Side-chain changes in a minibinder against a Frankiaceae DUF3515 domain-containing protein

Target sequence: MAIIGAPAPAGADRASCEALTAALPDSLGDGLDRREVEPPAPTTAAFGSDPVVLTCGASGVAATYRPDSTLSEVDQVAWFTEDVGSQVRYSTPTRTPQVVLTLPADRQAFEVLVALAPAVRAHTRSTTA

Starting binder, 86 residues: NHLNIREFFKEVLGEEAPKYKLYVQAPPNSKHLPISQLSKPVKVFVPGADLKIMEKLKKEIEKNGFDVKIFKENGILAVEFIPRPQ

Predicted structure:
């Protein structure tokens, strides 16, 4: 799968993001087998044919995010959600390095977020108390 | 009631609690507050729950001074509850 604009974090954030993407499962559920990314991007992972795409190390939180924004939290990972056309974007504004996930709006995100939670917890840290 | 959202749901669900991974939509500071101190609406999705469980949750949440709505979104039952100021 061709990926354009993969994040290029530096230093410790790069190491954390590479470890995070390496720790991701080979599948996030039915129809979400991990697939190759072109060009290779150790901070990016893609799954399935109508793809779910994870990127790690994105700079800046979403422009619409505010400190009192509603977050969706499962398995100790809290996500900010944005509708982006036919997709939904999930981001971790309260964790560093930041993880961004996009998936089709008609796909149930719950199982995907559960499958991702161990790697996100292990390789990012909360920036809030 | 001094329990936060997740502790409260665990108490209501009792021995059944481990069956469910709750998906909580709330402001980030709300998840640690006792439910008695919530000031903004909260949605809790309970994947795998049936309506019997959701009605039990609704009753217990109402006892704590909330208006409660059960709804379904993307095949998952949820409760939305709004604190009532006194």
């Amino acid at each position: 799968m061709a990926i354009i604009g993969a994040p290029a974090p530096a230093g410790a954030d790069r190491a954390s993001c590479e470890a995070l993407t390496a720790a991701l499962p080979d599948s996030l559920g039915d129809g979400l087998d991990r697939r190759e990314v072109e060009p290779p991007a150790p901070t990016t992972a893609a799954f399935g044919s109508d793809p779910v795409v994870l990127t790690c190390g994105a700079s800046g939180v979403a422009a619409t995010y505010r400190p009192d924004s509603t977050l969706s939290e499962v398995d100790q990972v809290a996500w900010f959600t944005e509708d982006v056309g036919s997709q939904v974007r999930y981001s971790t504004p309260t964790r560093t390095p930041q993880v961004v996930l996009t998936l089709p709006a008609d796909r149930q995100a719950f199982e995907v977020l559960v499958a991702l939670a161990p790697a996100v917890r292990a390789h990012t840290r909360s920036t809030t108390a | 009631n001094h329990l936060n959202i997740r502790e409260f749901f665990k108490e209501v669900l009792g021995e059944e609690a481990p069956k469910y991974k709750l998906y909580v939509q709330a402001p980030p500071n709300s998840k640690h507050l006792p439910i008695s101190q919530l000031s903004k609406p909260v949605k809790v999705f309970v994947p795998g729950a049936d309506l019997k469980i959701m009605e039990k949750l609704k009753k217990e949440i109402e006892k704590n001074g909330f208006d409660v709505k059960i709804f379904k979104e993307n095949g998952i039952l949820a409760v939305e509850f709004i604190p009532r100021p006194q």

The site on the target, a DUF3515 domain-containing protein from Frankiaceae, centered on a strand running from Thr70 to Val74. A target loop carrying Tyr65, Pro67, Asp68 and Ser69 led into it, and a nearby helix presented the hydrophobic Phe110, Leu113 and Val114. All structures and binding effects described here were computed, and none was tested by experiment.

The starting binder paired its first strand with the target's, its Val24 and Ala26 making backbone hydrogen bonds to target Glu73 and Leu71. Binder Tyr23 lay between the target's strand and helix, and binder Lys21 and Pro47 also touched that helix. Binder Arg6, Lys21 and Lys40 formed salt bridges with target Glu73, Asp75 and Asp68, respectively. Each mutant was made from and compared with the template, meaning the best design up to that point.

The first mutant combined Pro28Ser, in the loop after the binder's first strand, with Ile76Gln in its fourth strand, and predicted binding was unchanged. Proline had rested against target Asp68 and Leu71. Serine kept the Leu71 contact and hydrogen-bonded to target Tyr65 and the Ser69 backbone, while binder Asn29 gained a backbone bond to target Pro67. However, Gln76 gave up isoleucine's packing against target Gln108, and binder Tyr23 lost touch with target Leu113. Gains and losses may have canceled. Neither change was kept.

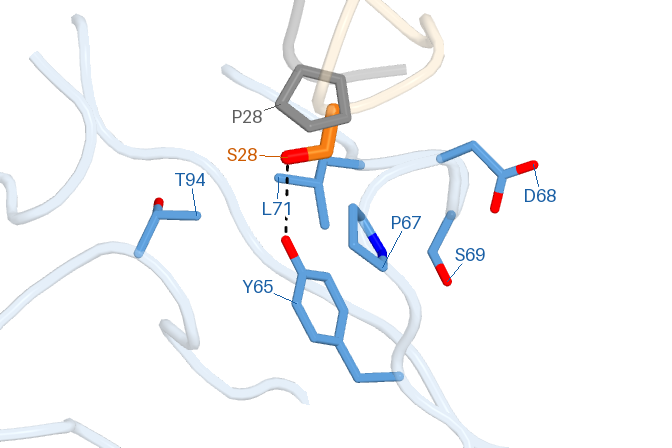
Pro28Ser near target Tyr65, Ser69 and Leu71, with the old side chain in gray, the new one in orange and target residues in blue. Dashes in these pictures mark polar contacts in a single prediction; the text counts only contacts that most of the models share.

With Gln25Met in the first strand and His32Tyr in the following loop, predicted affinity fell sharply. Gln25 had packed against target Ser72 and hydrogen-bonded to it, whereas His32 had no consistent partner. The mutant could not be placed reliably on the target, so its contacts were unknown and neither change could be singled out. Both were dropped.

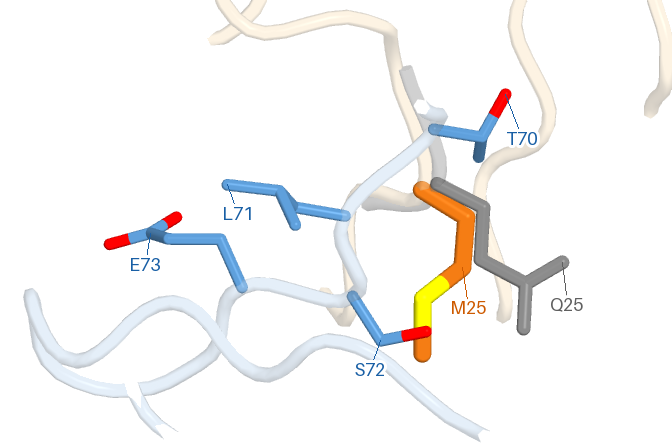
Gln25Met, with the mutant overlaid on the template's pose, beside target Thr70, Leu71, Ser72 and Glu73.

Val24Ile, in the first strand, was predicted to be severely damaging. Valine had paired with target Glu73 through its backbone, which isoleucine could in principle also do, yet the mutant had no dependable bound arrangement. The contacts did not explain why one extra carbon cost so much in this template, which stayed in place.

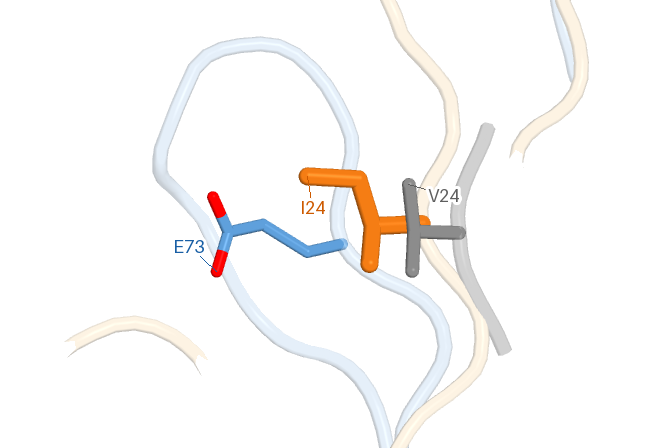
Val24Ile beside target Glu73.

Pro28Ala improved predicted binding. Alanine kept this loop position against target Leu71 and added a backbone hydrogen bond to target Ser69. Binder Asn29 took over the contact with target Asp68 and bonded to the backbone of target Pro67. Proline has no amide hydrogen to donate, so replacing it probably let the strand pairing extend. Serine had made the same bonds, though its accompanying change may have masked any benefit. This mutant became the template.

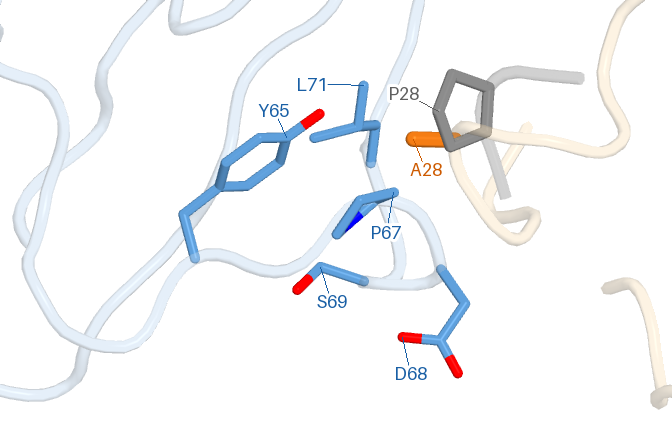
Pro28Ala among target Tyr65, Pro67, Asp68, Ser69 and Leu71.

On its own, Gln25Met was predicted to be tolerated. Methionine lost the hydrogen bond to target Ser72 but lay across both Thr70 and Ser72 of the target strand, and the wider packing apparently compensated. This cast suspicion on His32Tyr in the earlier pair, although the templates differed. Glutamine was retained.

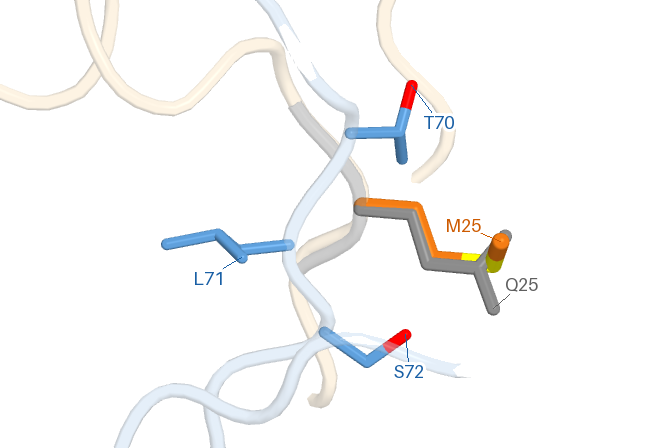
Gln25Met over target Thr70, Leu71 and Ser72.

Predicted affinity was far lower with Gln25Ser. Where glutamine had covered target Ser72 and bonded to it, the short serine only grazed target Thr70, Leu71 and Ser72. Together with the methionine result, this suggested that reach mattered more than polarity at this strand position. The change was discarded.

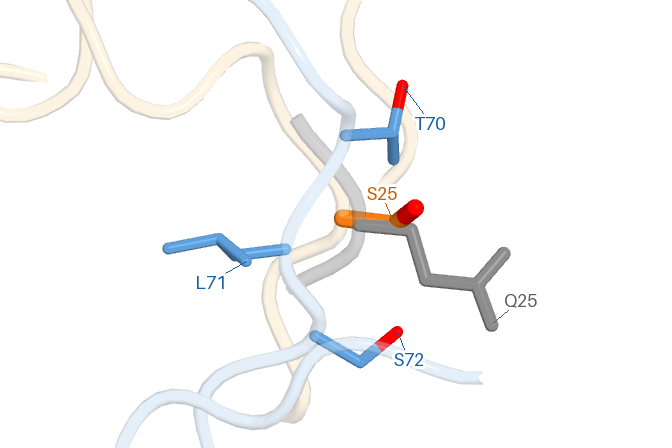
Gln25Ser over target Thr70, Leu71 and Ser72.

Asn74Gly, in a binder loop, left predicted binding essentially unchanged. The backbone hydrogen bond to target Gln108 gave way to a glancing contact, and binder Ile76 replaced binder Lys21 against target Phe110. The bond to Gln108 therefore seemed dispensable. The template kept its asparagine.

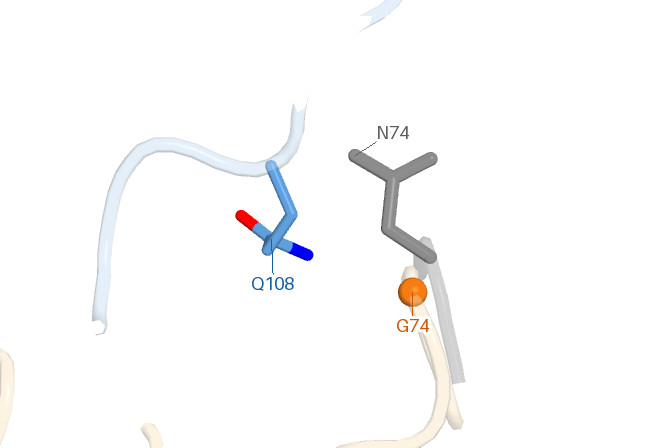
Asn74Gly near target Gln108.

In the binder's first helix, Arg6Gln had a neutral predicted effect. Arginine had engaged target Glu73 through a salt bridge, packing and a hydrogen bond to its backbone, while glutamine hardly reached it. Exposed salt bridges often contribute little because water also stabilizes the separated charges, and that may have applied here. Arginine stayed.

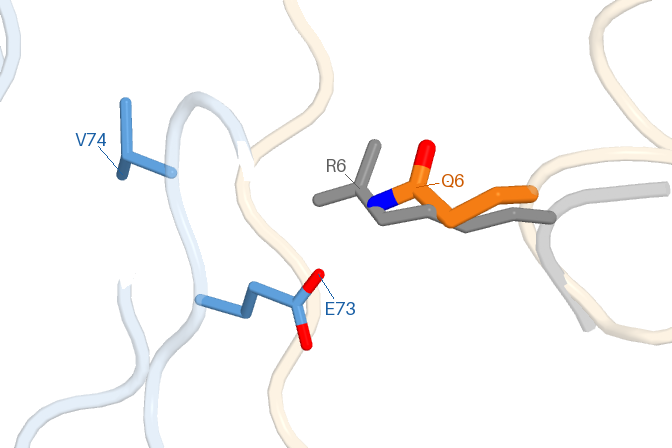
Arg6Gln near target Glu73 and Val74.

Pro27His, at the end of the first strand, reduced predicted binding. Proline had only brushed target Asp68, Ser69 and Thr70. Histidine packed against Asp68 and bonded to its backbone, but binder Asn29 lost its hold on target Pro67 and Asp68, and binder Lys21 left target Phe110. The new contacts seemingly came at the expense of better ones, and the change was not kept.

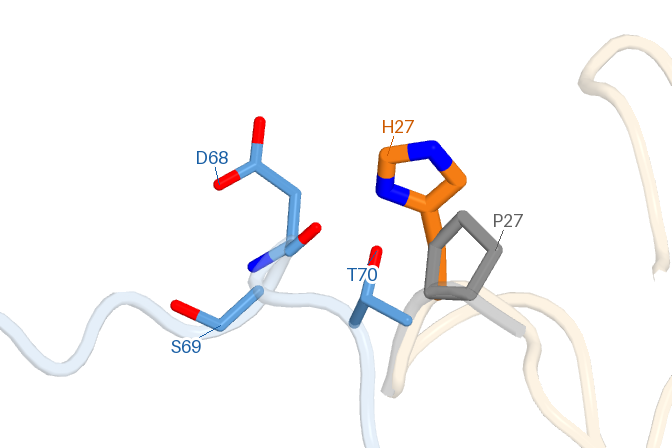
Pro27His beside target Asp68, Ser69 and Thr70.

The predicted effect of Arg6Val with Leu22Pro was strongly negative. Arg6 had bridged to target Glu73, and Leu22, just before the first strand, had lightly touched target Glu73 and Val74. No trustworthy complex emerged for the mutant. Proline might have distorted the entry to the strand, or the branched valine might have unsettled the helix, but the pair could not distinguish these possibilities. Both were set aside.

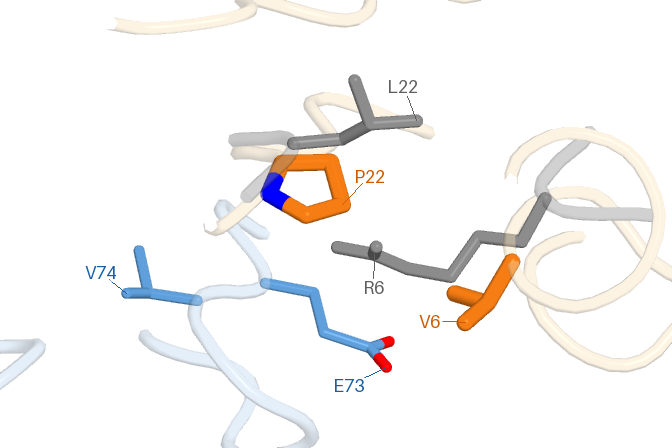
Arg6Val and Leu22Pro near target Glu73 and Val74.

Predicted affinity rose with Tyr23Met in the first strand. Tyrosine had contacted target Ser72, Val74, Phe110 and Leu113, and methionine kept all but Leu113, so the contacts alone did not account for the gain. A flexible nonpolar chain may have fitted between the target's strand and helix more comfortably than a rigid ring with a hydroxyl. Met23 joined Ala28 in the template.

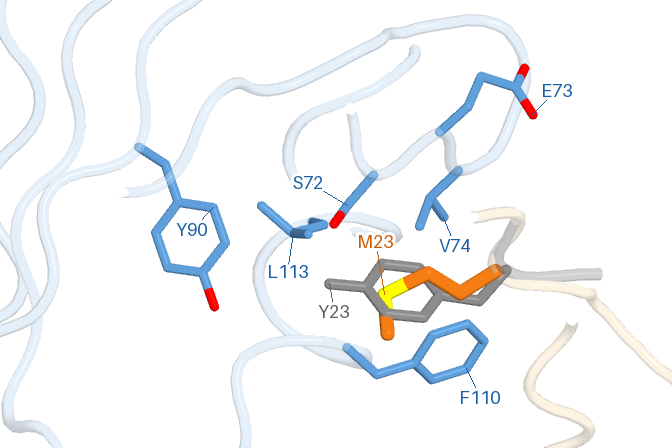
Tyr23Met among target Ser72, Val74, Phe110 and Leu113.

The loop change Asn29Asp made no appreciable difference to predicted affinity. In this template asparagine touched target Asp68. Aspartate did too, and it also packed against target Pro67 and bonded to its backbone. Placing a negative charge near Asp68 may have offset those additions. The change was not adopted.

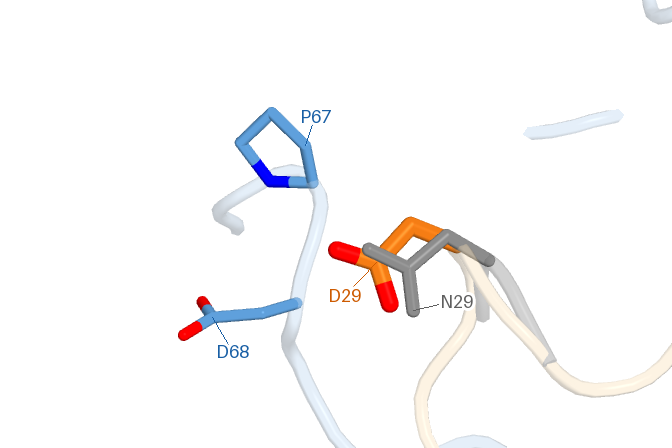
Asn29Asp beside target Pro67 and Asp68.

Pro27Asn was predicted to be damaging. Like histidine, asparagine replaced proline's light touch with packing against target Asp68 and a hydrogen bond to its backbone. Binder Asn29 again lost its contact with Asp68, and this time the salt bridge from binder Lys40 went too. Proline, which was retained, probably held the end of the strand in a shape that suited the surrounding contacts.

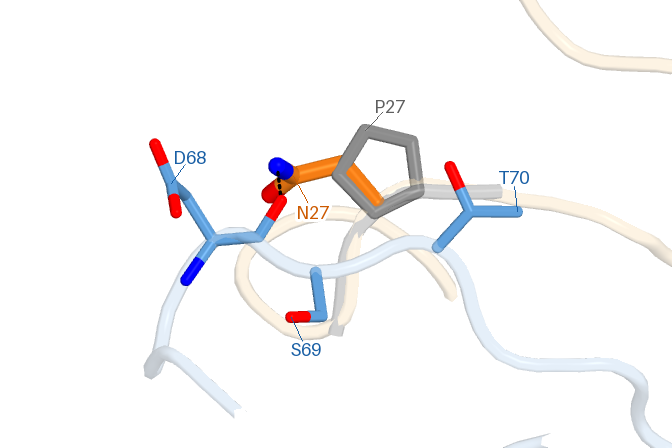
Pro27Asn beside target Asp68, Ser69 and Thr70.

Val24Ile was tried again, now alongside Met23 and Ala28, and predicted affinity was higher. The backbone bond to target Glu73 persisted, and the differences lay elsewhere. Binder Arg6 lost its bond to the Glu73 backbone and reached target Gln76, while binder Lys31 met target Ala78. Perhaps the intervening changes had seated the strand well enough to accommodate the larger side chain, although the contacts did not establish why the outcome reversed. Ile24 was carried forward.

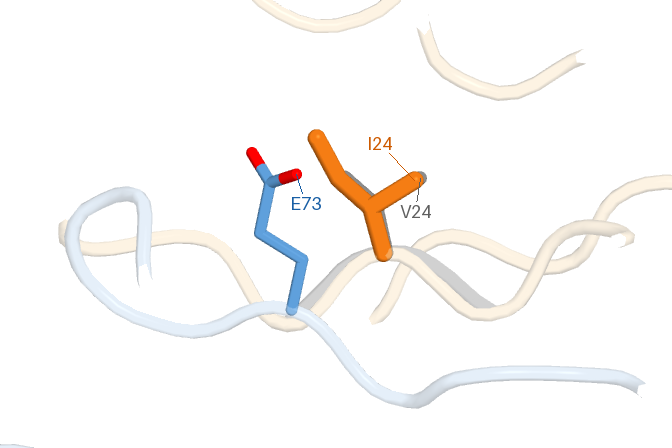
Val24Ile next to target Glu73.

Two loop changes, Ala28Ser and Leu38Ile, together left predicted binding about the same. Serine preserved the backbone bond to target Ser69 and the packing against target Leu71, and exchanged alanine's contact with target Tyr65 for a hydrogen bond. Binder position 38 had no lasting contact before or after. Either small residue seemed able to support the pairing at position 28, and the template was left as it was.

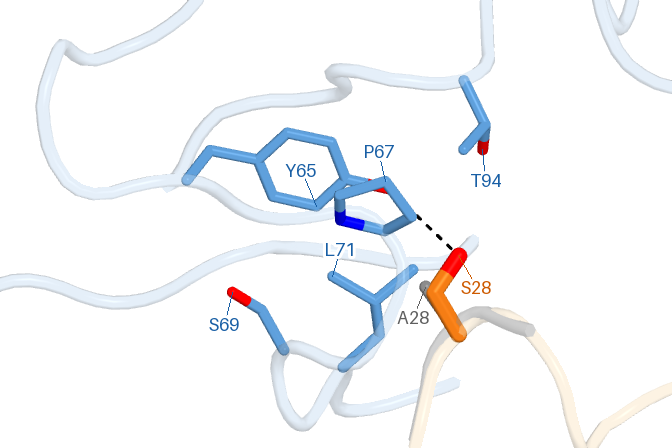
Ala28Ser near target Tyr65, Ser69 and Leu71.

With Lys31Glu, in the loop after the first strand, predicted affinity fell. Lysine had rested on target Leu71 and Ala78 and formed a salt bridge with target Glu73. Glutamate instead put a negative charge next to Glu73, making repulsion the likely cause. Binder Arg6, Ala28 and Asn29 also lost contacts with target Gln76, Tyr65 and Pro67, respectively. The change was rejected.

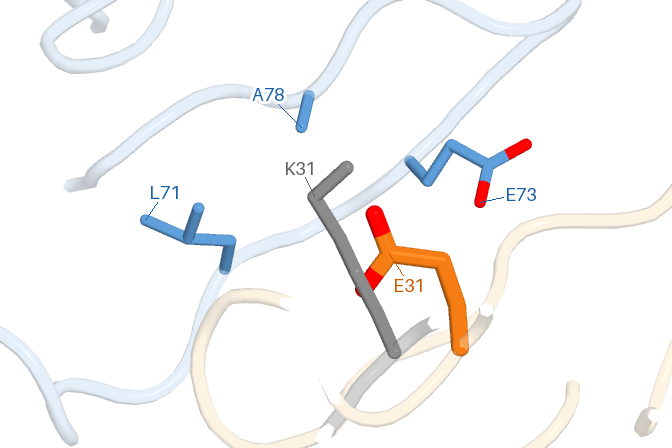
Lys31Glu near target Leu71, Glu73 and Ala78.

Lys31Leu, paired with Asn64Glu in the second helix, was predicted to be advantageous. Leucine gave up the salt bridge and the contact with target Ala78 but stayed against target Leu71. Binder Ile24 gained packing with target Glu73, and binder Asn74 lost its bond to target Gln108. A nonpolar neighbor plausibly suited Leu71. Binder position 64 had no persistent target contact in either form, but it could have affected the helix or the overall charge, so the credit belonged to the pair. Both entered the template.

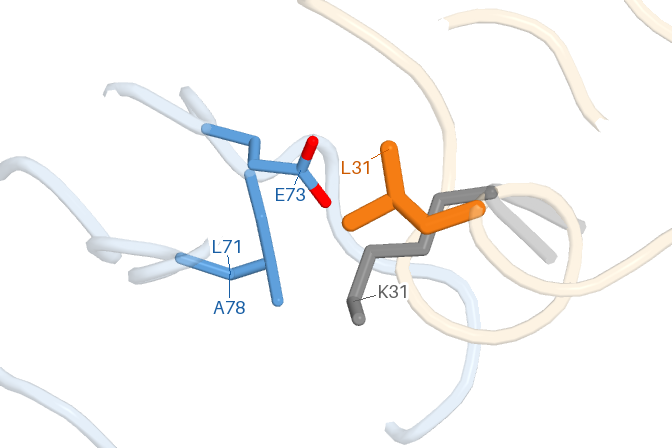
Lys31Leu near target Leu71, Glu73 and Ala78.

Predicted binding held steady with Asn29Met. Asparagine had leaned on target Asp68, whereas methionine found no regular partner, and binder Ala28 lost its backbone bond to target Ser69. These losses had no evident cost, suggesting that this template depended little on those particular loop contacts. Asparagine remained.

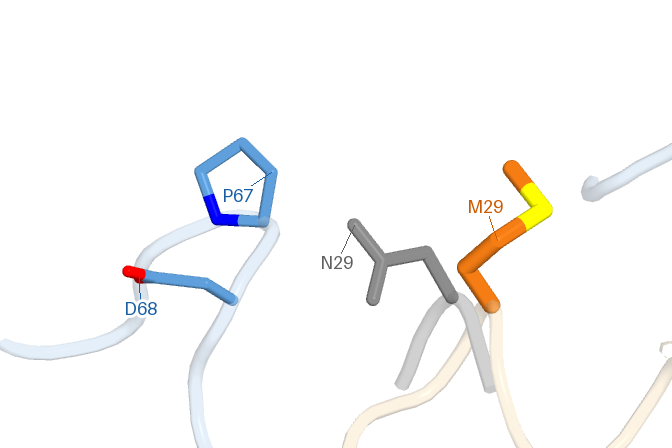
Asn29Met near target Pro67 and Asp68.

Ala26Tyr, in the first strand, had a negative predicted effect. The backbone bond to target Leu71 survived, and tyrosine added a hydrogen bond to target Glu73. However, binder Ile24 lost its packing against Glu73, and binder Leu31 shifted from target Leu71 to target Thr94. The bulky ring probably crowded its neighbors out of useful positions, and alanine was kept.

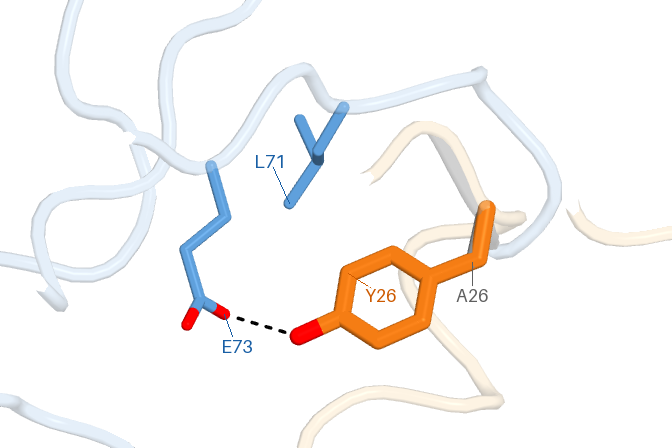
Ala26Tyr beside target Leu71 and Glu73.

The best design overall carried Tyr23Met, Val24Ile, Pro28Ala, Lys31Leu and Asn64Glu. Its predicted affinity was far higher than that of the starting binder, and its interface was modeled with confidence.

Final binder sequence: NHLNIREFFKEVLGEEAPKYKLMIQAPANSLHLPISQLSKPVKVFVPGADLKIMEKLKKEIEKEGFDVKIFKENGILAVEFIPRPQ

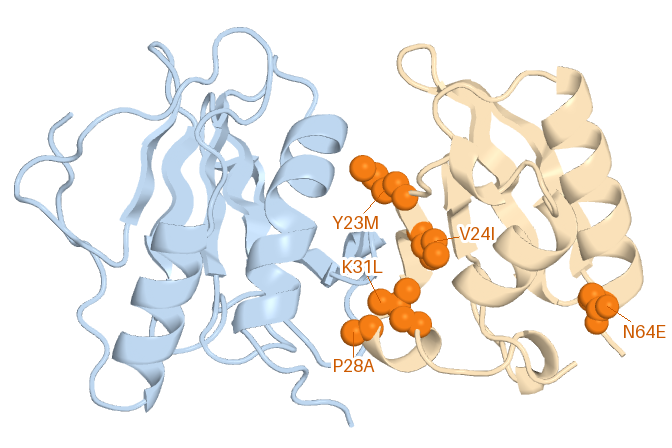
The whole final complex, with the target in pale blue, the binder in pale orange and side chains that differ from the start as orange spheres.

The predictions favored a binder that paired its backbone at positions 24, 26 and 28 with target Glu73, Leu71 and Ser69. Along that stretch they preferred flexible, nonpolar methionine at 23 against target Val74 and Phe110, a long side chain at 25 over target Ser72, small residues at 26 and 28, and proline at 27. Isoleucine at 24 helped only in the template that already held Met23 and Ala28. Leucine at 31, against target Leu71, was favored in combination with binder Glu64. Binder Lys21 and Pro47 covered the target helix, with Lys21 also bridging to target Asp75, though neither was varied. Binder positions 6, 29 and 74 accepted the single changes tried.

The predictions argued against a short side chain at binder position 25, a large ring at 26, histidine or asparagine at 27, and a negative charge at 31 beside target Glu73. The pairs containing Leu22Pro and His32Tyr were also strongly disfavored. An added hydrogen bond did not by itself raise predicted affinity, so a change was best judged by what happened to its neighbors as well.